# A nanobody against bacterial glutaredoxin 2

The starting design is a 119-residue nanobody (VHH) that sits against a helix of bacterial glutaredoxin 2 and reaches onto the neighbouring strands. Every structure and outcome here comes from prediction, and no binding has been measured.

Target sequence: MKILYFKNDKCSVCEAMLPKIKKVADDYNIDFEVIDVIKNPEIAGQNLVLTVPTVLFVDNGTELTRFARNFSVSEIVSFIERYLEFVNN

Starting design: QVKLQESGGGLVQPGGSLRLSCASSVPIFSSYVMGWYRQAPGKQRELVAGITPIGRTNYADSVKGRFTISRDDAKNTVFLQMNSLTTEDTAVYYCNAFDVRDPLGPDYWGQGTQVTVSS

Predicted starting complex, target first:
């Protein structure tokens, strides 16, 4: 499972949230990639990313789910734990 | 609302086989994680086998090589093939589903089916 974190440099919420999501990814040994939507408009377009921050979960190249706009770190942790039970148990 | 119904439980001798089925009352999209849990008297419920939307399977160490999970999305059904059963496999078996596209949504549970392994 991999996390794609979509942001831009003008988004203060993105910069505040980034270290929190990265810590969660590290704590669960999940691959984590940051994607700047201005520098990578093709990647943002291909994934239909319309807002930042967006936290996209992928497994074997397939989107599982995403979190955009109104989400918390605790909601992300809850999803990770539910999913990893079925993959790593 | 998703409703799950297990079938195929019963009494079997050690070394025997059973196949459990879990049918859904509504179409299950390919976004569901499906699983089988079991609970023996006085023990915590444990995951036995799971299958993800992308087809990854996971098994408890105690059942690896003996149990096989599979799904038939056209029939809205998940199966658990149980071979080489021992008395330690005696439990109520529950079907479980979780929609990854609704990550804040509920888990769905069946009513359970009893499996008893006894001579």

Numbering runs sequentially along each chain and follows no antibody scheme.

The target helix presents an aromatic surface of Phe79, Tyr83 and Phe86. The binder covers it with Val33 from CDR1, framework residues Tyr37 and Leu47, Thr52 and Asn58 from CDR2, and Phe98, Val100 and Pro103 from CDR3. Salt bridges flank this patch, joining binder Arg56 to target Asp59 and binder Asp107 to target Arg82. The CDR3 backbone also hydrogen-bonds to target Thr65 and Arg82.

Each design is built from and compared with the current lead, initially this starting design.

## The rim and the aromatic patch

Asn58→Gly + Asp107→Ser is far inferior to the starting design by the score. Binder Asn58 rests against target Phe86 and Asn89, while Asp107 pairs with target Arg82. With both shortened, the nanobody cannot be placed reliably on the target. Removing side-chain contact in separate regions probably costs too much, though the share of each substitution is unknown.

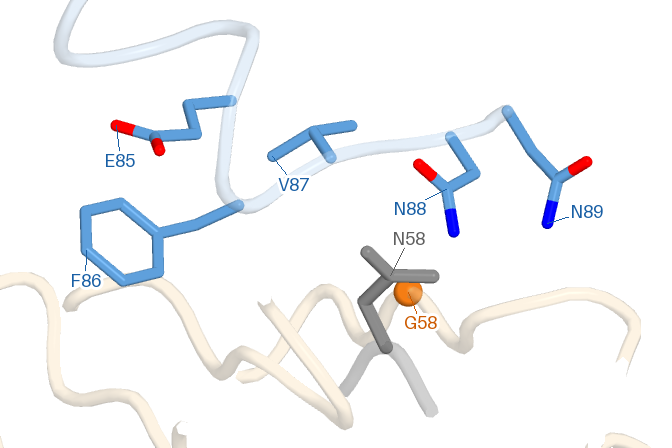
Asn58→Gly is shown near target Phe86 and Asn89, with the old side chain in gray, the new residue in orange and target residues in blue. Each close-up shows one of several predicted models, with close polar atoms joined by dashes; only those that persist from model to model count as bonds in the text.

Pro103→Arg underperforms in silico. The binder's proline lies against target Phe67 and Phe79, and its backbone hydrogen-bonds to target Arg82. The arginine design yields no trustworthy complex, but a compact, rigid ring plausibly suits these aromatics better than a long, charged chain.

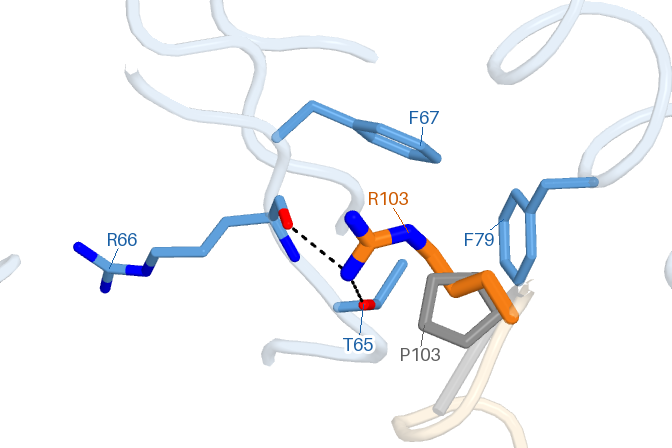
Pro103→Arg is shown beside target Phe67 and Phe79.

With Val33→Thr, the score is essentially unchanged, and the current lead keeps valine. Binder Val33 touches target Tyr83 and Phe86, whereas threonine retains only Phe86. Threonine has valine's branched shape with a hydroxyl replacing a methyl, which may be why it is tolerated.

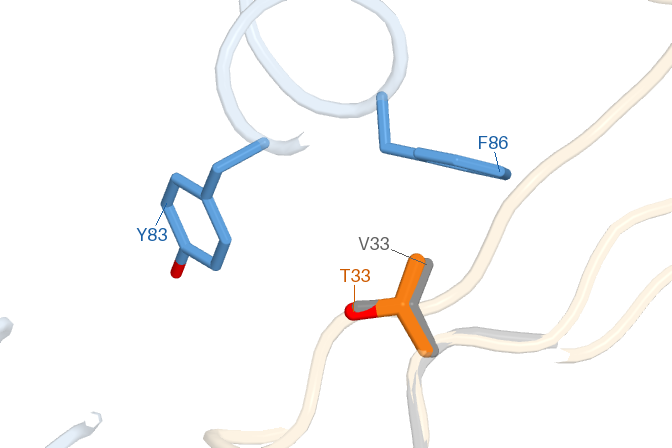
Val33→Thr is shown with target Tyr83 and Phe86.

Val33→Asp + Phe98→Glu underperforms by a wide margin in silico. The original binder residues together cover target Phe79, Arg82, Tyr83 and Phe86, and no dependable arrangement emerges without them. Carboxylates are costly to take out of water, and this largely aromatic surface probably offers too little in return, even with Arg82 nearby.

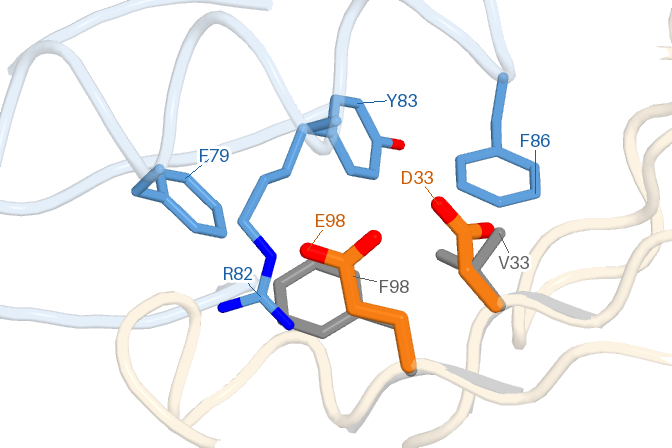
Val33→Asp + Phe98→Glu is laid onto the earlier design's pose, beside target Phe79, Arg82, Tyr83 and Phe86.

## Around target Asp59 and Arg82

The Arg56→Val design is inferior by the score. Binder Arg56 forms a salt bridge with target Asp59 and also lies against target Val87. Where the valine design would sit is uncertain. Arginine's combination of reach and a positive, hydrogen-bonding tip seems to suit this edge, and valine offers neither.

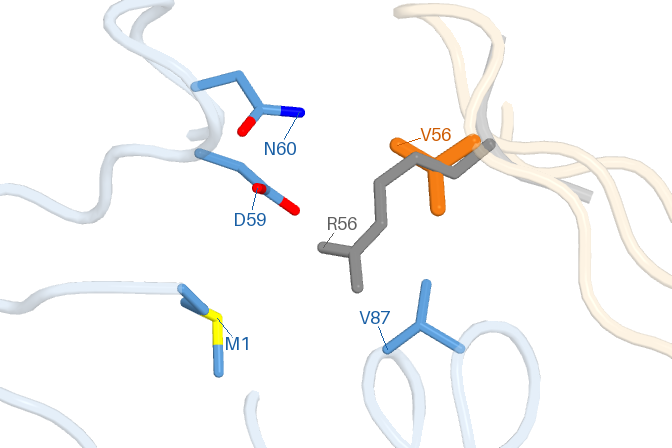
Arg56→Val is shown near target Asp59, Asn60 and Val87.

Asp107→Tyr outperforms the starting design in silico and becomes the current lead. The salt bridge to target Arg82 disappears, but binder Tyr107 both hydrogen-bonds to that arginine and packs against it. An exposed salt bridge competes with water and often contributes little, so a broad ring that keeps a polar contact may be the better partner.

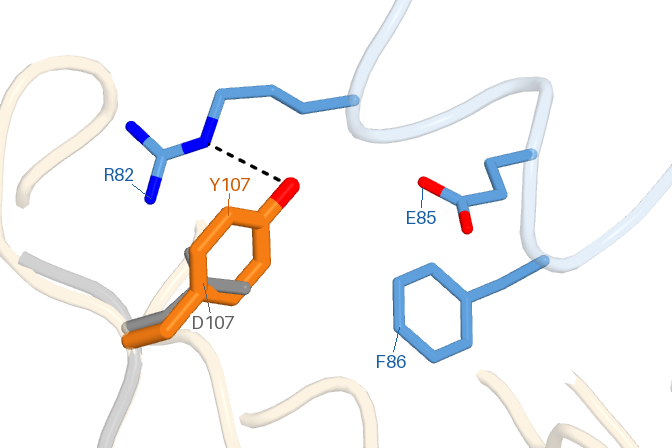
Asp107→Tyr is shown with target Arg82, Glu85 and Phe86.

## CDR2, CDR3 and the target strands

Val100→Ala + Pro106→Glu is far inferior by the score to the current lead, which now carries Tyr107. Binder Val100 contacts target Leu64, Phe79 and Tyr83 and makes a backbone hydrogen bond to target Thr65, while Pro106 only grazes target Arg82. The new design has no reliable placement. Alanine removes nonpolar surface and losing proline may loosen CDR3, but this pair cannot separate the effects.

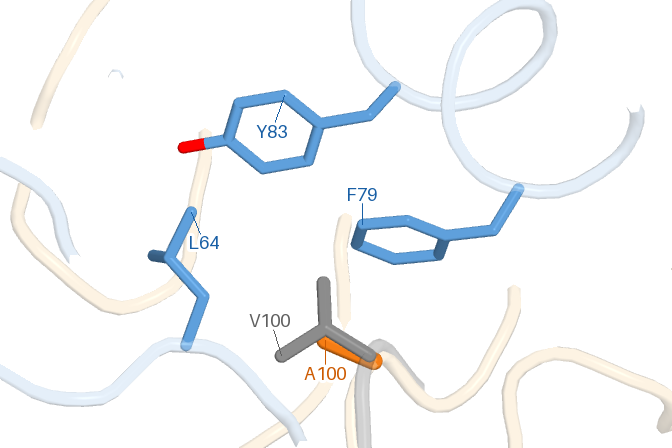
Val100→Ala is shown against target Leu64, Phe79 and Tyr83.

Ile54→Gly + Val100→Ala is superior by the score, and both substitutions join Tyr107 in the current lead. Binder Gly54 gives up isoleucine's packing on target Asp59 and Thr62 and gains a backbone hydrogen bond to target Asn60. Binder Ala100 keeps target Leu64 and the bond to Thr65 but no longer reaches Phe79 or Tyr83.

Contacts shift elsewhere too. Binder Pro53 meets target Leu64, binder Asn96 meets target Phe86, and binder Tyr37 now bonds to the backbone of target Glu85, while binder Asn58 leaves target Phe86 and Asn89. The smaller residues may let the loops settle differently. Because alanine is acceptable here, Pro106→Glu is the likelier problem in the previous design, although Gly54 could be compensating for the alanine.

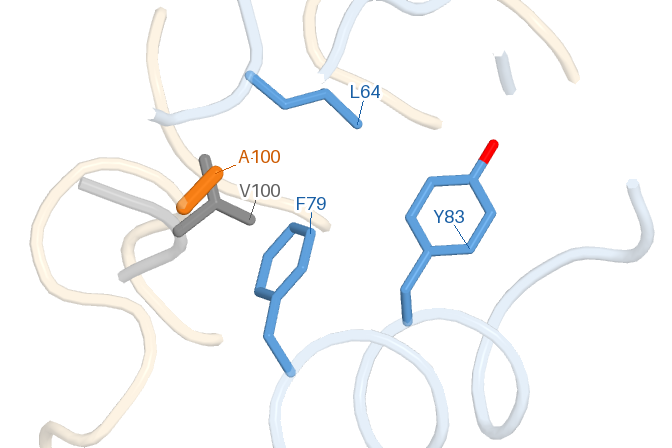
Val100→Ala is shown with target Leu64, Phe79 and Tyr83 around it.

In silico, Thr52→Arg + Arg56→Ser underperforms severely. In the current lead, binder Thr52 sits against target Tyr83 and Val87. Binder Arg56 retains its contacts with target Asp59 and Val87, and hydrogen-bonds to target Tyr83 and the backbone of Asn88. No convincing complex is predicted after the change. Arginine may crowd the space that threonine fills, and serine is probably too short to maintain the network at 56.

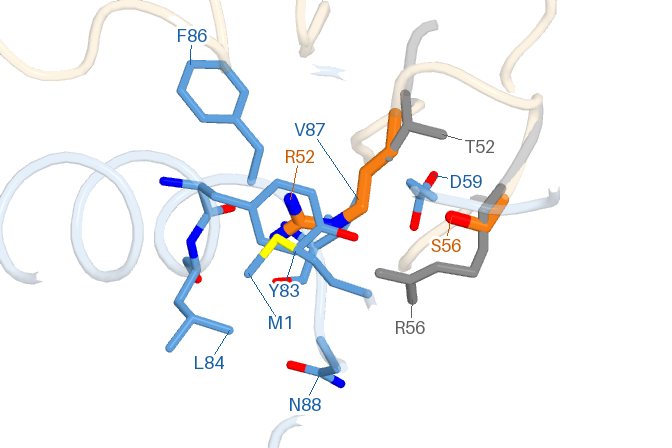
Thr52→Arg + Arg56→Ser is laid onto the earlier design's pose, near target Asp59, Tyr83, Val87 and Asn88.

## Along the target helix

Val33→Ile + Gly55→Ala outperforms the current lead in silico, and both substitutions are carried forward. Binder Val33 by now contacts only target Phe86, whereas isoleucine spans Phe79, Tyr83 and Phe86. Binder Tyr37 also regains target Phe86, while binder Phe98 loses target Tyr83. Position 55 merely brushes target Asn60 before and after. Fuller packing by isoleucine is an attractive explanation, but neither substitution is tested alone.

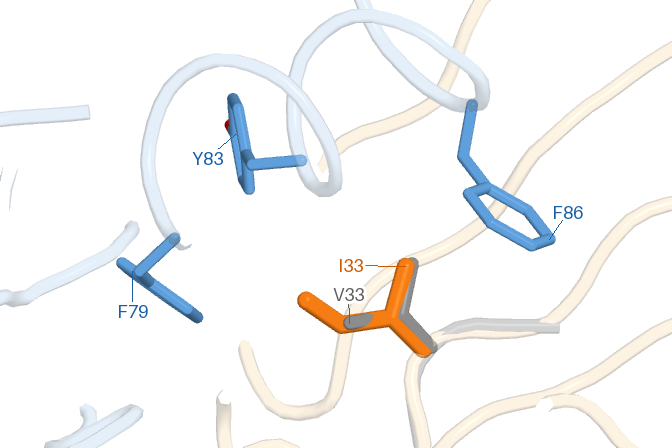
Val33→Ile is shown beside target Phe79, Tyr83 and Phe86.

By the score, Arg56→Tyr + Asn96→His is inferior. Binder Tyr56 still lies against target Asp59 and Val87 but lacks the hydrogen bond that arginine now makes to the backbone of target Asn89. Binder His96 touches target Phe86 as asparagine does, yet binder Tyr37 loses that ring. Either the missing polar contact or disturbed packing around Phe86 could account for the decline.

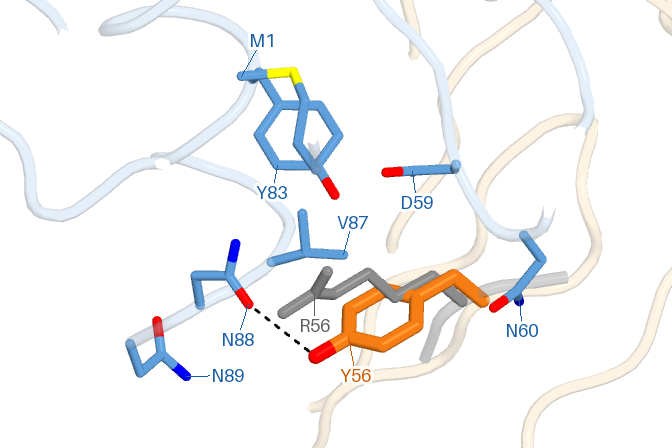
Arg56→Tyr is shown near target Asp59, Val87 and Asn89.

Pro103→Arg, now made in the current lead, underperforms again in silico. This time the complex can be inspected. Binder Arg103 keeps target Phe67 and the backbone bond to Arg82, and adds a salt bridge to target Glu75. However, both it and binder Ile33 lose target Phe79, which binder Ala100 picks up, and binder Leu104 leaves Glu75. The new charge pair apparently fails to repay the loss of proline's packing and rigidity.

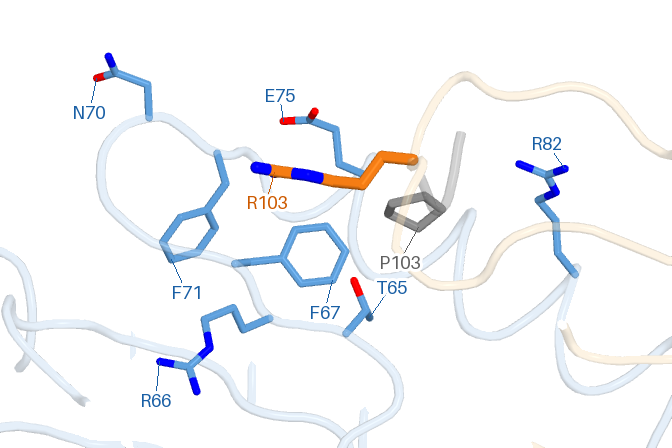
Pro103→Arg is shown with target Phe67, Glu75 and Arg82.

The Ile33→Thr + Phe98→Tyr design is greatly inferior by the score. Binder Ile33 and Phe98 share target Phe79 and Phe86, and also touch target Tyr83 and Arg82, respectively. With hydroxyls at both positions, the prediction settles on no clear binding mode. Threonine is tolerated in place of valine in the starting design, so the cause may be the loss of isoleucine's reach, a poorly accommodated tyrosine hydroxyl, or both.

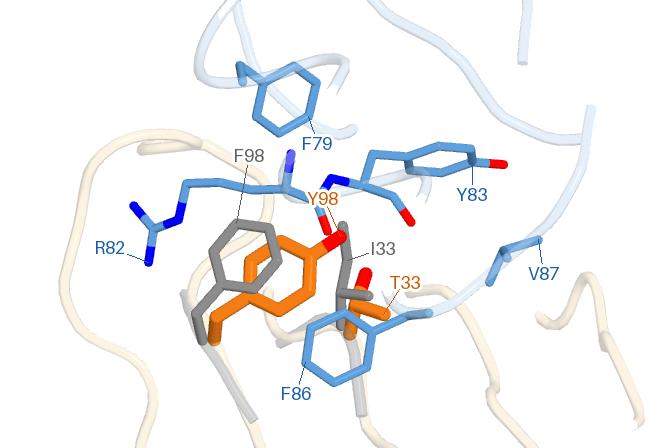
Ile33→Thr + Phe98→Tyr is laid onto the earlier design's pose, beside target Phe79, Arg82, Tyr83 and Phe86.

## Around target Glu85 and Phe86

Asn96→Tyr + Phe98→Tyr underperforms heavily in silico. Both original binder residues contact target Phe86, and Phe98 also meets target Phe79 and Arg82. The larger pair gives no credible placement, perhaps through crowding. Both designs containing Phe98→Tyr fall far behind, which casts suspicion on it without isolating it.

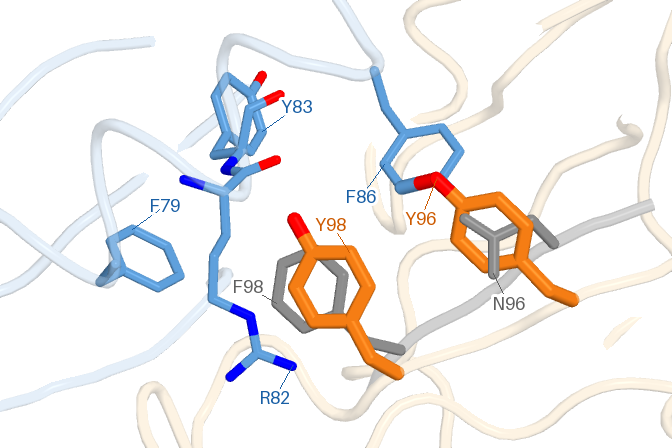
Asn96→Tyr + Phe98→Tyr is shown with target Phe79, Arg82, Tyr83 and Phe86.

Tyr107→Arg proves inferior by the score. In the current lead, binder Tyr107 hydrogen-bonds to target Arg82 and Glu85 and rests against Arg82 and Phe86. Arginine forms a salt bridge with Glu85 and keeps Phe86 but abandons Arg82, and binder Ile33 loses target Phe79. Repulsion between the arginines may contribute. Tyrosine is thus preferred here over both charged residues tried, although each makes a salt bridge.

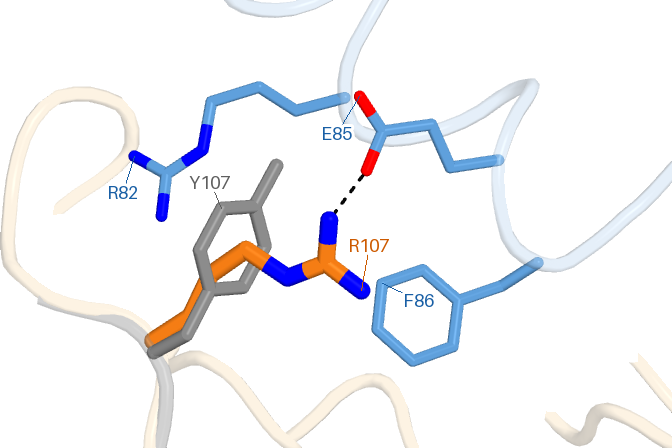
Tyr107→Arg is shown beside target Arg82, Glu85 and Phe86.

With Gly35→Glu + Gly50→Met, the design underperforms drastically in silico. Both binder glycines lie just within reach of target Phe86, and Gly50 also skims target Val87. The substituted nanobody cannot be positioned with confidence. The glycines probably leave room for the Phe86 ring, so a residue making little contact can still matter.

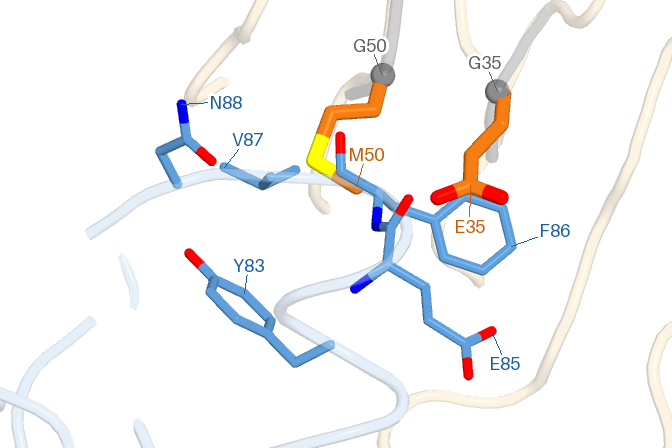
Gly35→Glu + Gly50→Met is laid onto the earlier design's pose, near target Glu85, Phe86 and Val87.

## The whole interface

The best design overall carries Val33→Ile + Ile54→Gly + Gly55→Ala + Val100→Ala + Asp107→Tyr. It is far superior to the starting design by the score, and its interface is predicted with moderate confidence.

Best design: QVKLQESGGGLVQPGGSLRLSCASSVPIFSSYIMGWYRQAPGKQRELVAGITPGARTNYADSVKGRFTISRDDAKNTVFLQMNSLTTEDTAVYYCNAFDARDPLGPYYWGQGTQVTVSS

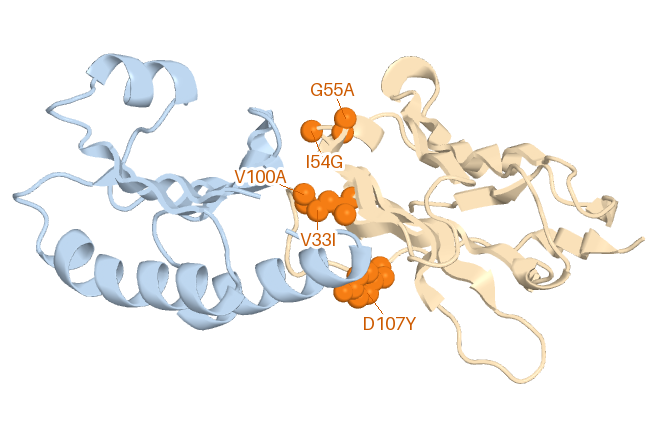
The whole final complex is shown with the target in pale blue, the binder in pale orange and the side chains that differ from the start as orange spheres.

The predictions favor close, nonpolar cover for target Phe79, Tyr83 and Phe86. Binder Ile33, Phe98 and Pro103 supply it, supported by Tyr37, Leu47 and Asn96. At binder position 107, they favor tyrosine, which combines packing with hydrogen bonds to target Arg82 and Glu85. At 56, they favor arginine's long, hydrogen-bonding side chain beside target Asp59 and Val87.

Near the target strands, small residues work in combination: binder Gly54 and Ala100 make backbone hydrogen bonds to target Asn60 and Thr65, respectively. Ala55 accompanies Ile33, and its own contribution is unknown.

The predictions disfavor arginine at binder position 103 or 107, even when it gains a salt bridge, and valine at 56. With less certainty, since the evidence comes from paired substitutions, they argue against acids at 33 and 98, tyrosine at 98, bulky residues at 35, 50, 52 and 96, and glutamate in place of Pro106.